How can a small protein grip a surface where greasy side chains, acidic groups and exposed backbone lie side by side? Nonpolar groups favor burial, while charged and polar ones need partners to replace the water they lose. This is the problem facing a 71-residue minibinder on a phosphoesterase from Bacillota.

Target sequence: MKPVFIGVVSDSHGRFRELERMVEQAPDVSVWLHGGDYCNDGEDLSIYTGVPVYSVRGNNDFMSNFAAPECRKIRIDGMNIMLIHGHQWYGQQRLEKLVELGQTHAASLVAFGHTHRRFLKKTDGITILNPGSIGLPRDGHNGTYAVCTISKGILTNVRIYELTR

Starting binder: MESIDMSRVFSNPKLKELQQLLVKKSKEEGFSLSKMRRALVLLIAEFDKKNGNMSESDINWIVEKMKQQPD

Structure prediction before any mutation:
């Protein structure tokens, strides 16, 4: 069976040109996950690419035109993924809550945003991922996104990329 | 700006195929995101009118119609 590629992006804040640059640079993916701020950018991404996009509401998404949920459970190639913005918690509590969310839903991947900083940690068989901000990074000069690889229902690779130039 | 139910688009295999073809042709023509959105709205409307009886020629018609509109 061929591997499945999942794109993960967040916190685009209306900077669609950065999403265009991401699409030009990234490998072809079966789906994009958009972590919010703004979830409408995820809809635009889907229109632009022809690729399904799952979005969640961020802390700045109070006027979403399709009322994206605060949290999504997504099943791809037999693997559960949780998507949530992460503004619901702060500090060390956030990581604990994200792990708990993954455990509760038997997820191998929990993707979040909000902080505008990249984060990648595997704990108790659960990968916790923040792709950083594509539009307004706080941990460098360039926007960032992630690509995940699923093979036979197993998360085999997670990598965070910077936009070049 | 009109909201589009993208989950419906991707849950219907025929509509998904037509939408992907529309995206390809839209990019070949250099359409803006705004024009691509309007093209998709028209695709969904025509799909409903024709009960899904659409082909590539219908996509070509939509693209030609959008080419005649300002950005």
């Amino acid at each position: 069976m061929k591997p499945v590629f999942i794109g993960v992006v967040s916190d685009s804040h209306g900077r669609f040109r950065e999403l265009e640059r991401m699409v030009e640079q990234a490998p072809d993916v079966s789906v994009w996950l958009h972590g919010g701020d703004y979830c409408n950018d995820g809809e635009d991404l889907s229109i632009y690419t022809g690729v399904p996009v799952y979005s969640v509401r961020g802390n700045n998404d109070f006027m979403s035109n399709f009322a994206a949920p605060e949290c999504r459970k997504i099943r791809i190639d037999g693997m559960n993924i949780m998507l949530i913005h992460g503004h619901q918690w702060y500090g060390q509590q956030r990581l604990e809550k994200l792990v708990e969310l993954g455990q509760t839903h038997a997820a191998s991947l929990v993707a979040f945003g909000h902080t505008h900083r990249r984060f990648l940690k595997k704990t108790d068989g659960i990968t916790i991922l923040n792709p950083g901000s594509i539009g307004l990074p706080r941990d460098g000069h360039n926007g960032t996104y992630a690509v995940c690889t699923i093979s036979k229902g197993i998360l085999t690779n997670v990598r965070i990329y910077e936009l070049t130039r | 700006m009109e909201s589009i139910d993208m989950s419906r688009v991707f849950s219907n295999p025929k509509l998904k195929e037509l939408q992907q073809l529309l995206v390809k042709k839209s990019k070949e023509e250099g359409f803006s995101l705004s024009k691509m959105r309007r093209a998709l709205v028209l695709l969904i409307a025509e799909f409903d009118k024709k009960n899904g009886n659409m082909s590539e020629s219908d996509i070509n018609w939509i693209v030609e119609k959008m080419k005649q509109q300002p950005d």

All structures and effects described here come from computation, not from experiment. Each variant is made from, and compared with, the best design so far, called the parent. Residues belong to the binder unless marked as the target's.

## Variant 1: S3Q+M36F

Loop residue S3 has no lasting contact, and M36 in helix 3 rests against target Y48. What does S3Q+M36F do?

Result: The pair is predicted to weaken binding. F36 reaches target I47 as well as Y48, and I4, K16 and Q19 gain contacts, but M6, V23 and L33 lose some. The bulkier ring may unsettle the packing, though neither mutation is tested alone.

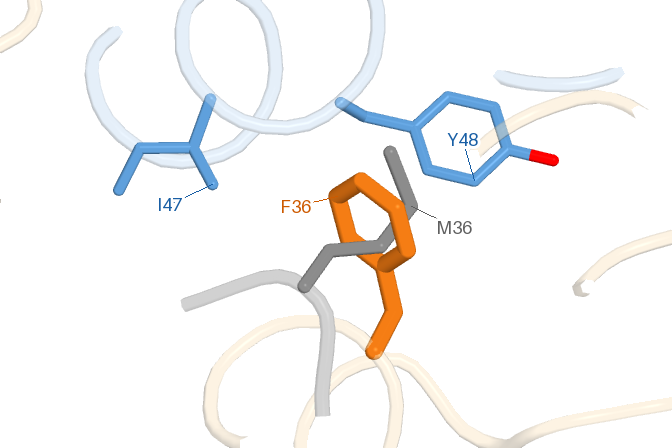
M36F beside target I47 and Y48, with the old side chain gray, the new one orange and target residues blue. Only one of the repeated predictions is pictured each time, with dashes for its possible hydrogen bonds; only those that persist from model to model count as bonds in the text.

## Variant 2: K27R+R37A

K27 in helix 2 lies against target Y48 and hydrogen-bonds to its backbone. R37 in helix 3 forms salt bridges with target E43 and D44 and touches I47. How does K27R+R37A fare?

Result: Predicted binding weakens greatly, and no reliable bound arrangement emerges. Alanine cannot form salt bridges, but either mutation could contribute.

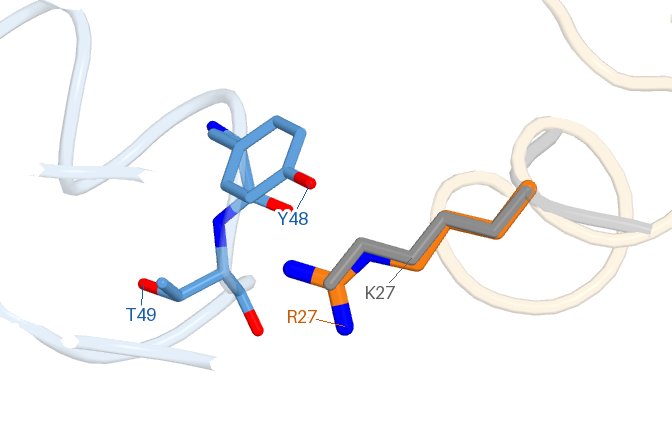
K27R, overlaid on the parent's pose, near target Y48 and T49.

## Variant 3: Q19W+V23A

In helix 2, Q19 grazes target S46, I47 and G50, while V23 sits against target T49. What follows from Q19W+V23A?

Result: Binding is predicted to weaken. W19 covers target I47 and G50, and Q20 also settles against that glycine, but A23 hardly reaches the surface. The added packing may not repay the loss of valine.

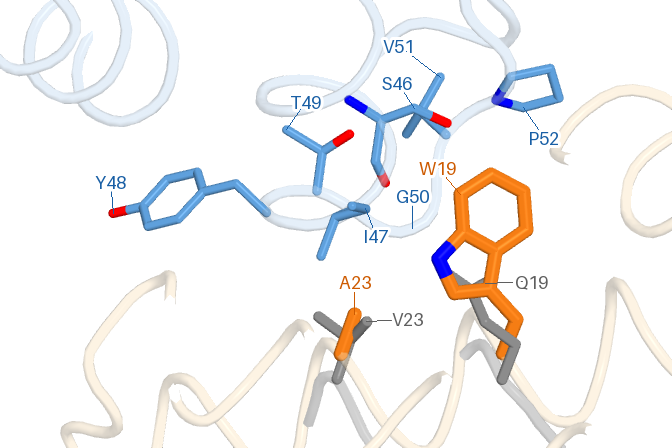
Q19W+V23A along the target stretch from S46 to P52.

## Variant 4: F10L

F10 in helix 1 lies across target loop residues G50, V51 and P52. What if F10L makes it aliphatic?

Result: This mutation is predicted to weaken binding. L10 keeps only target P52, and the binder shifts, with L40 replacing L33 and R37 against target I47. A flat ring may seat better on this loop.

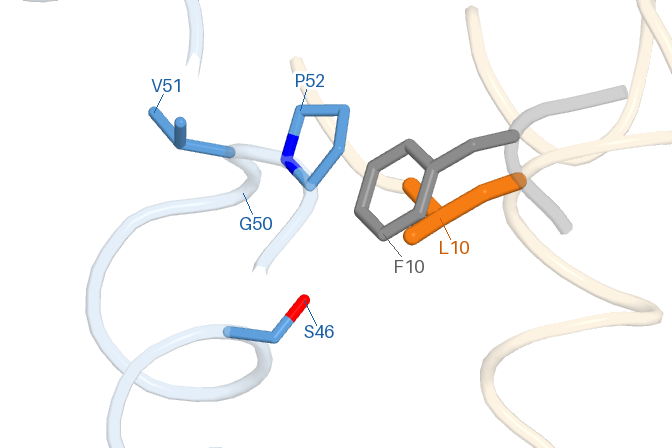
F10L with target S46, G50, V51 and P52.

## Variant 5: I4R

Loop residue I4 only brushes target E43 and I47. What happens when I4R puts a positive charge there?

Result: A large loss of binding is predicted, with no dependable placement of the binder. The faint original contacts do not explain it.

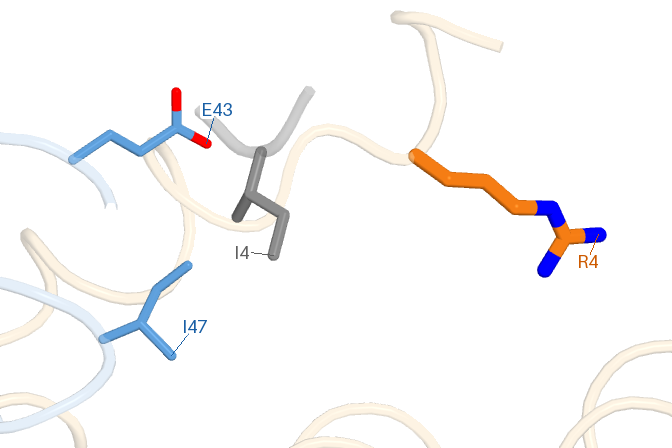
I4R, overlaid on the parent's pose, near target E43 and I47.

## Variant 6: R37A

R37 pairs with target E43 and D44 and leans on I47. What does R37A do alone?

Result: It is predicted to weaken binding. A37 still touches target I47, now joined by I4, but the salt bridges vanish, which probably accounts for the cost. The steeper drop in variant 2 suggests that K27R does additional harm there.

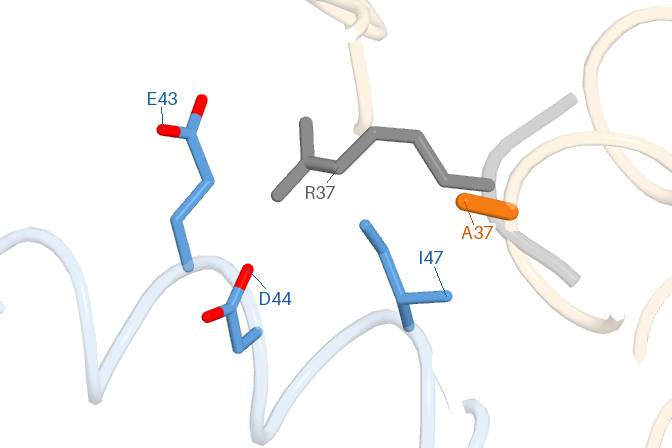
R37A facing target E43, D44 and I47.

## Variant 7: F10L+R37K

F10 covers the target's G50–P52 loop, and R37 bridges target E43 and D44. How does F10L+R37K, which keeps the charge, compare?

Result: Weaker binding is predicted. L10 retains only target P52, K37 keeps target D44 and I47 but misses E43, and L33 leaves target I47. Lysine may span the acids less well, though F10L is already unfavorable alone.

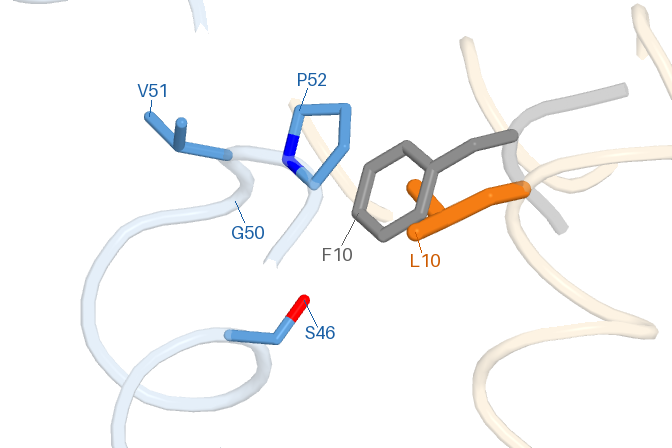
F10L in the double variant, near target S46, G50, V51 and P52.

## Variant 8: K27F

K27 both packs against target Y48 and bonds to its backbone. What comes of offering that tyrosine an aromatic neighbor with K27F?

Result: The swap is predicted to weaken binding sharply, leaving the complex uncertain. Phenylalanine's side chain cannot donate a hydrogen bond, and its bulk may fit poorly.

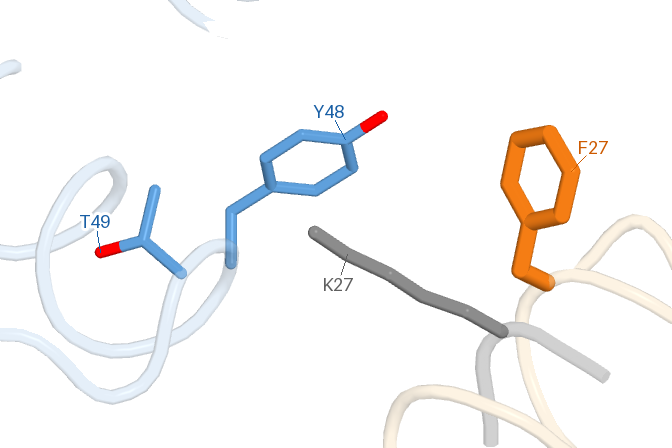
K27F beside target Y48 and T49.

## Variant 9: F10K+L33I

F10 rests on target G50, V51 and P52, and L33 in helix 3 nestles against target F16, D44 and I47. What does F10K+L33I bring?

Result: Together they are predicted to weaken binding. K10 bonds to the backbone of target V53 but sits near target R72. I33 adds target Y48 and L40 meets target I47, while V23 loses target T49 and R37 loses target E43. Repulsion between the like charges is a plausible, unisolated cause.

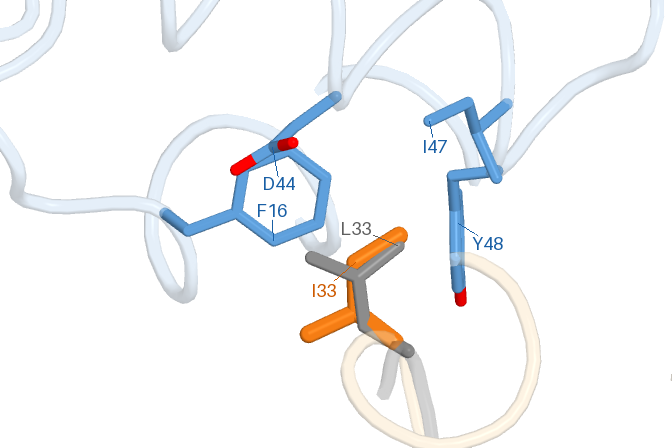
L33I among target F16, D44, I47 and Y48.

## Variant 10: K27N+L33N

K27 holds target Y48, and L33 contacts target F16, D44 and I47. What if K27N+L33N puts short amides at both positions?

Result: Modelled binding is far weaker, without a trustworthy pose. Asparagine may be too short at 27, too polar at 33, or both.

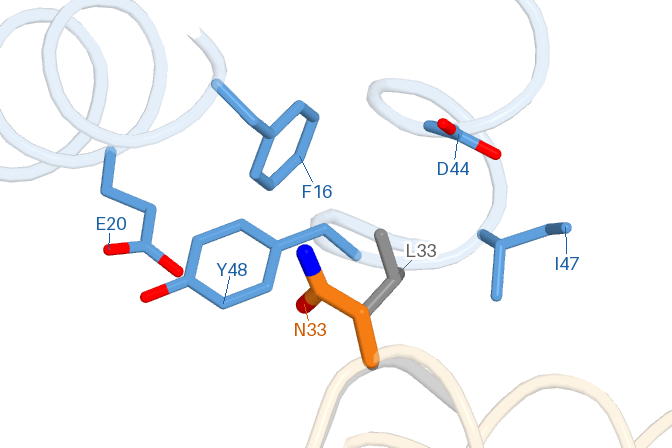
L33N, overlaid on the parent's pose, among target F16, E20, D44, I47 and Y48.

## Variant 11: L33D

L33 touches target D44 as well as the nonpolar F16 and I47. How does the site take L33D?

Result: Binding is predicted to weaken severely, and no clear binding mode remains. A carboxylate is probably costly to bury against greasy groups and beside another acid.

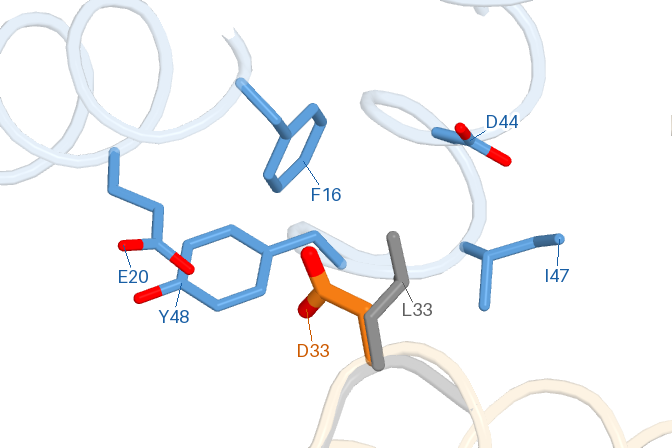
L33D, overlaid on the parent's pose, among target F16, E20, D44, I47 and Y48.

## Variant 12: K27Q

K27 packs against target Y48 and donates a hydrogen bond to its backbone. What changes with K27Q, a neutral donor?

Result: The mutation is predicted to weaken binding. Q27 keeps the bond but not the packing, R37 loses target E43, and L40 gains target I47. The hydrogen bond alone seems insufficient to replace lysine.

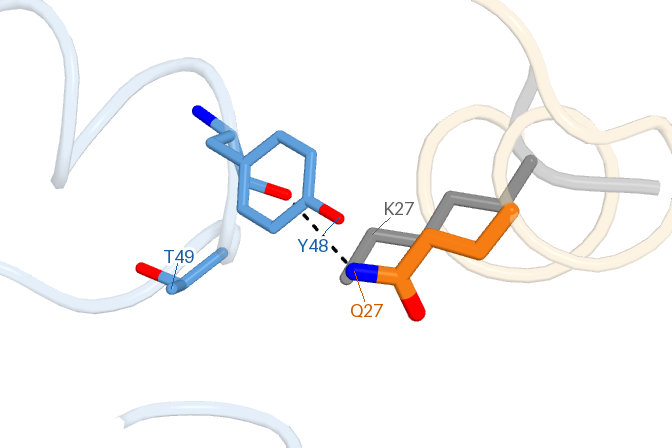
K27Q next to target Y48 and T49.

## Variant 13: L33F

L33 sits against target F16, D44 and I47. What does a larger hydrophobic side chain, L33F, do?

Result: Predicted binding falls steeply, and the binder cannot be placed reliably. The space may be too tight for a rigid ring.

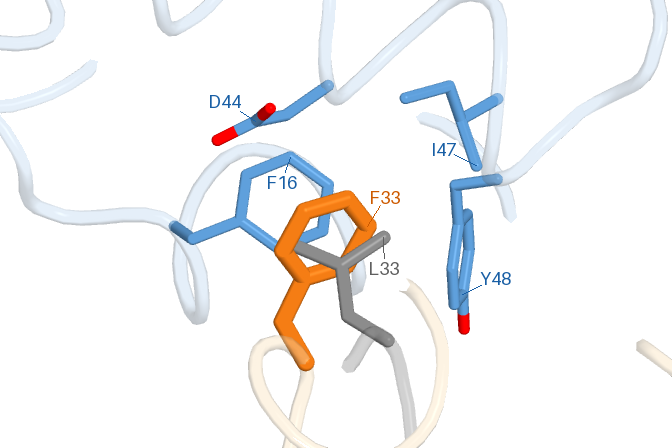
L33F among target F16, D44, I47 and Y48.

## Variant 14: F10H

F10 spans target G50, V51 and P52. How does the smaller, polar ring of F10H compare?

Result: F10H is predicted to strengthen binding, and this variant replaces the starting design as parent. H10 packs only against target P52, while Q19 gains a hydrogen bond to the backbone of target S46. Leucine keeps the same proline contact yet does worse, so histidine's flatness combined with polarity may matter.

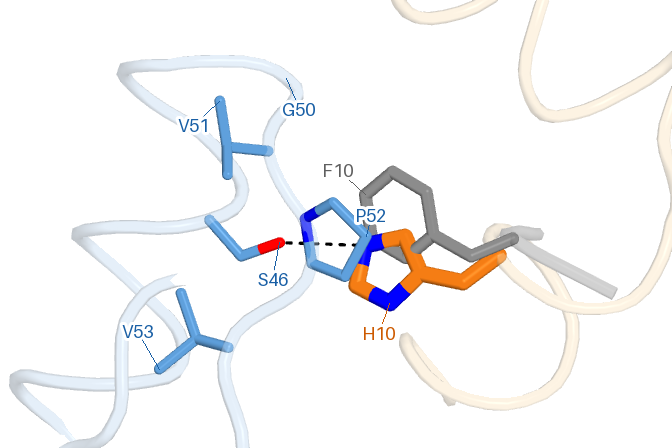
F10H near target S46, G50, V51, P52 and V53.

## Variant 15: I4L+R37E

In this parent, the backbone of I4 hydrogen-bonds to target E43, and R37 still engages target E43, D44 and I47. What is the effect of I4L+R37E?

Result: Much weaker binding is predicted, with no credible pose. Glutamate facing the target's acids is the likely problem, although I4L may contribute.

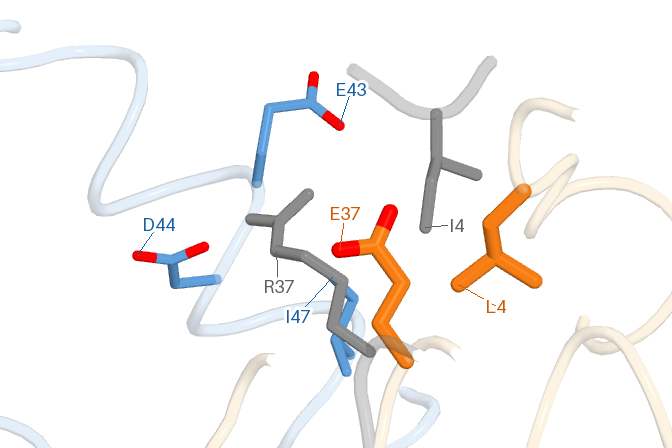
I4L+R37E around target E43, D44 and I47.

## Variant 16: Q19H

Q19 in helix 2 now bonds to the backbone of target S46. What happens when Q19H trades its amide for a ring?

Result: Binding is predicted to strengthen, so Q19H joins F10H in the parent. H19 bonds to the backbone of target I47 and lies against I47 and G50, while V23 gains target Y48. The compact ring appears to supply packing and hydrogen bonding together.

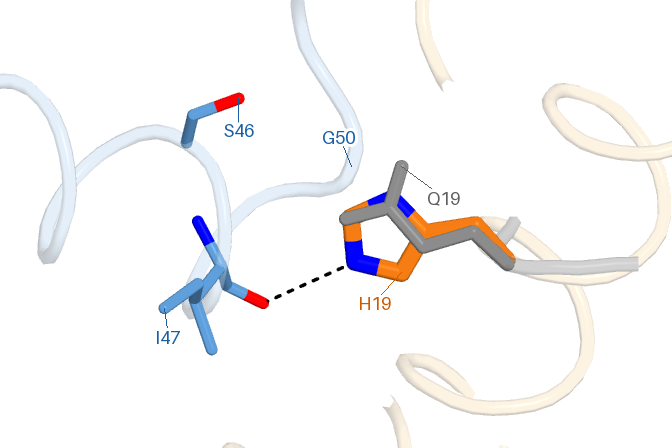
Q19H beside target S46, I47 and G50.

## Variant 17: E28R+L33I

E28 in helix 2 makes no persistent contact, and L33 meets target F16, D44 and I47. How does E28R+L33I fare?

Result: The pair is predicted to strengthen binding, and both mutations are kept. I33 adds target Y48 to leucine's contacts, R28 has no steady partner, and K16 loses a contact with target P52. Isoleucine's branching may fit better, or the charge reversal may suit the acidic site from a distance. Their effects are not separated.

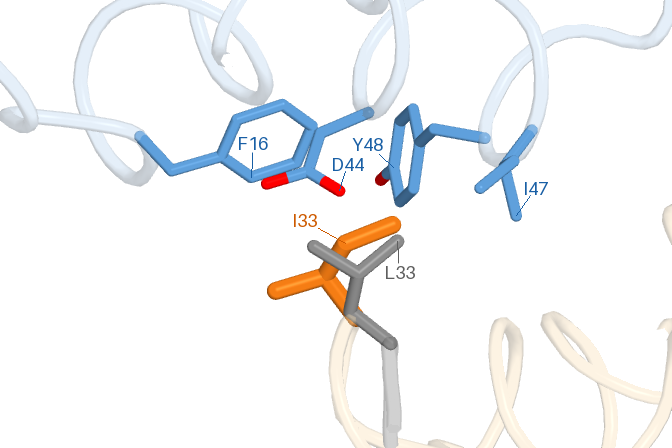
L33I with target F16, D44, I47 and Y48.

## What does this target want from a binder?

The best design overall is F10H+Q19H+E28R+L33I, which is predicted to bind far more strongly than the start.

Final binder: MESIDMSRVHSNPKLKELHQLLVKKSKREGFSISKMRRALVLLIAEFDKKNGNMSESDINWIVEKMKQQPD

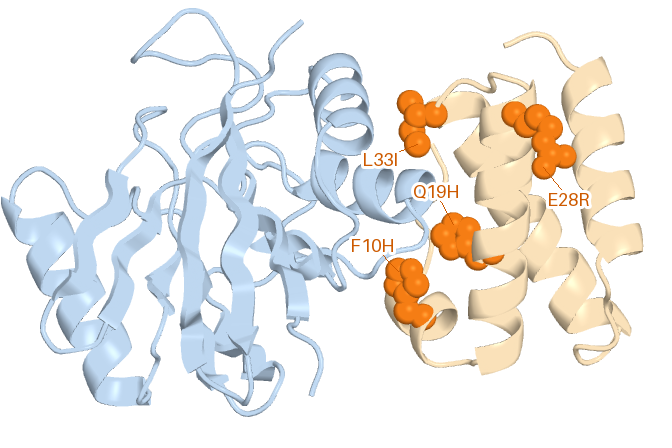
The final complex, with the target pale blue, the binder pale orange and side chains that differ from the start as orange spheres.

The predictions favor a nonpolar cover over target I47 and Y48, supplied by I4, M6, V23, I33, M36 and L40. Position 33 suits a medium, branched aliphatic side chain. Around this cover, they favor arginine at 37 to pair with target E43 and D44, and lysine at 27 to both pack against target Y48 and bond to its backbone.

Near the target's loop, they favor small polar rings. In the final model, H10 rests on target P52 and hydrogen-bonds to target S46, while H19 and the neighboring Q20 bond to the target backbone at I47 and G50, respectively.

The predictions disfavor aspartate or phenylalanine at 33, phenylalanine or glutamine at 27, leucine at 10, arginine at 4, and loss of the positive charge at 37.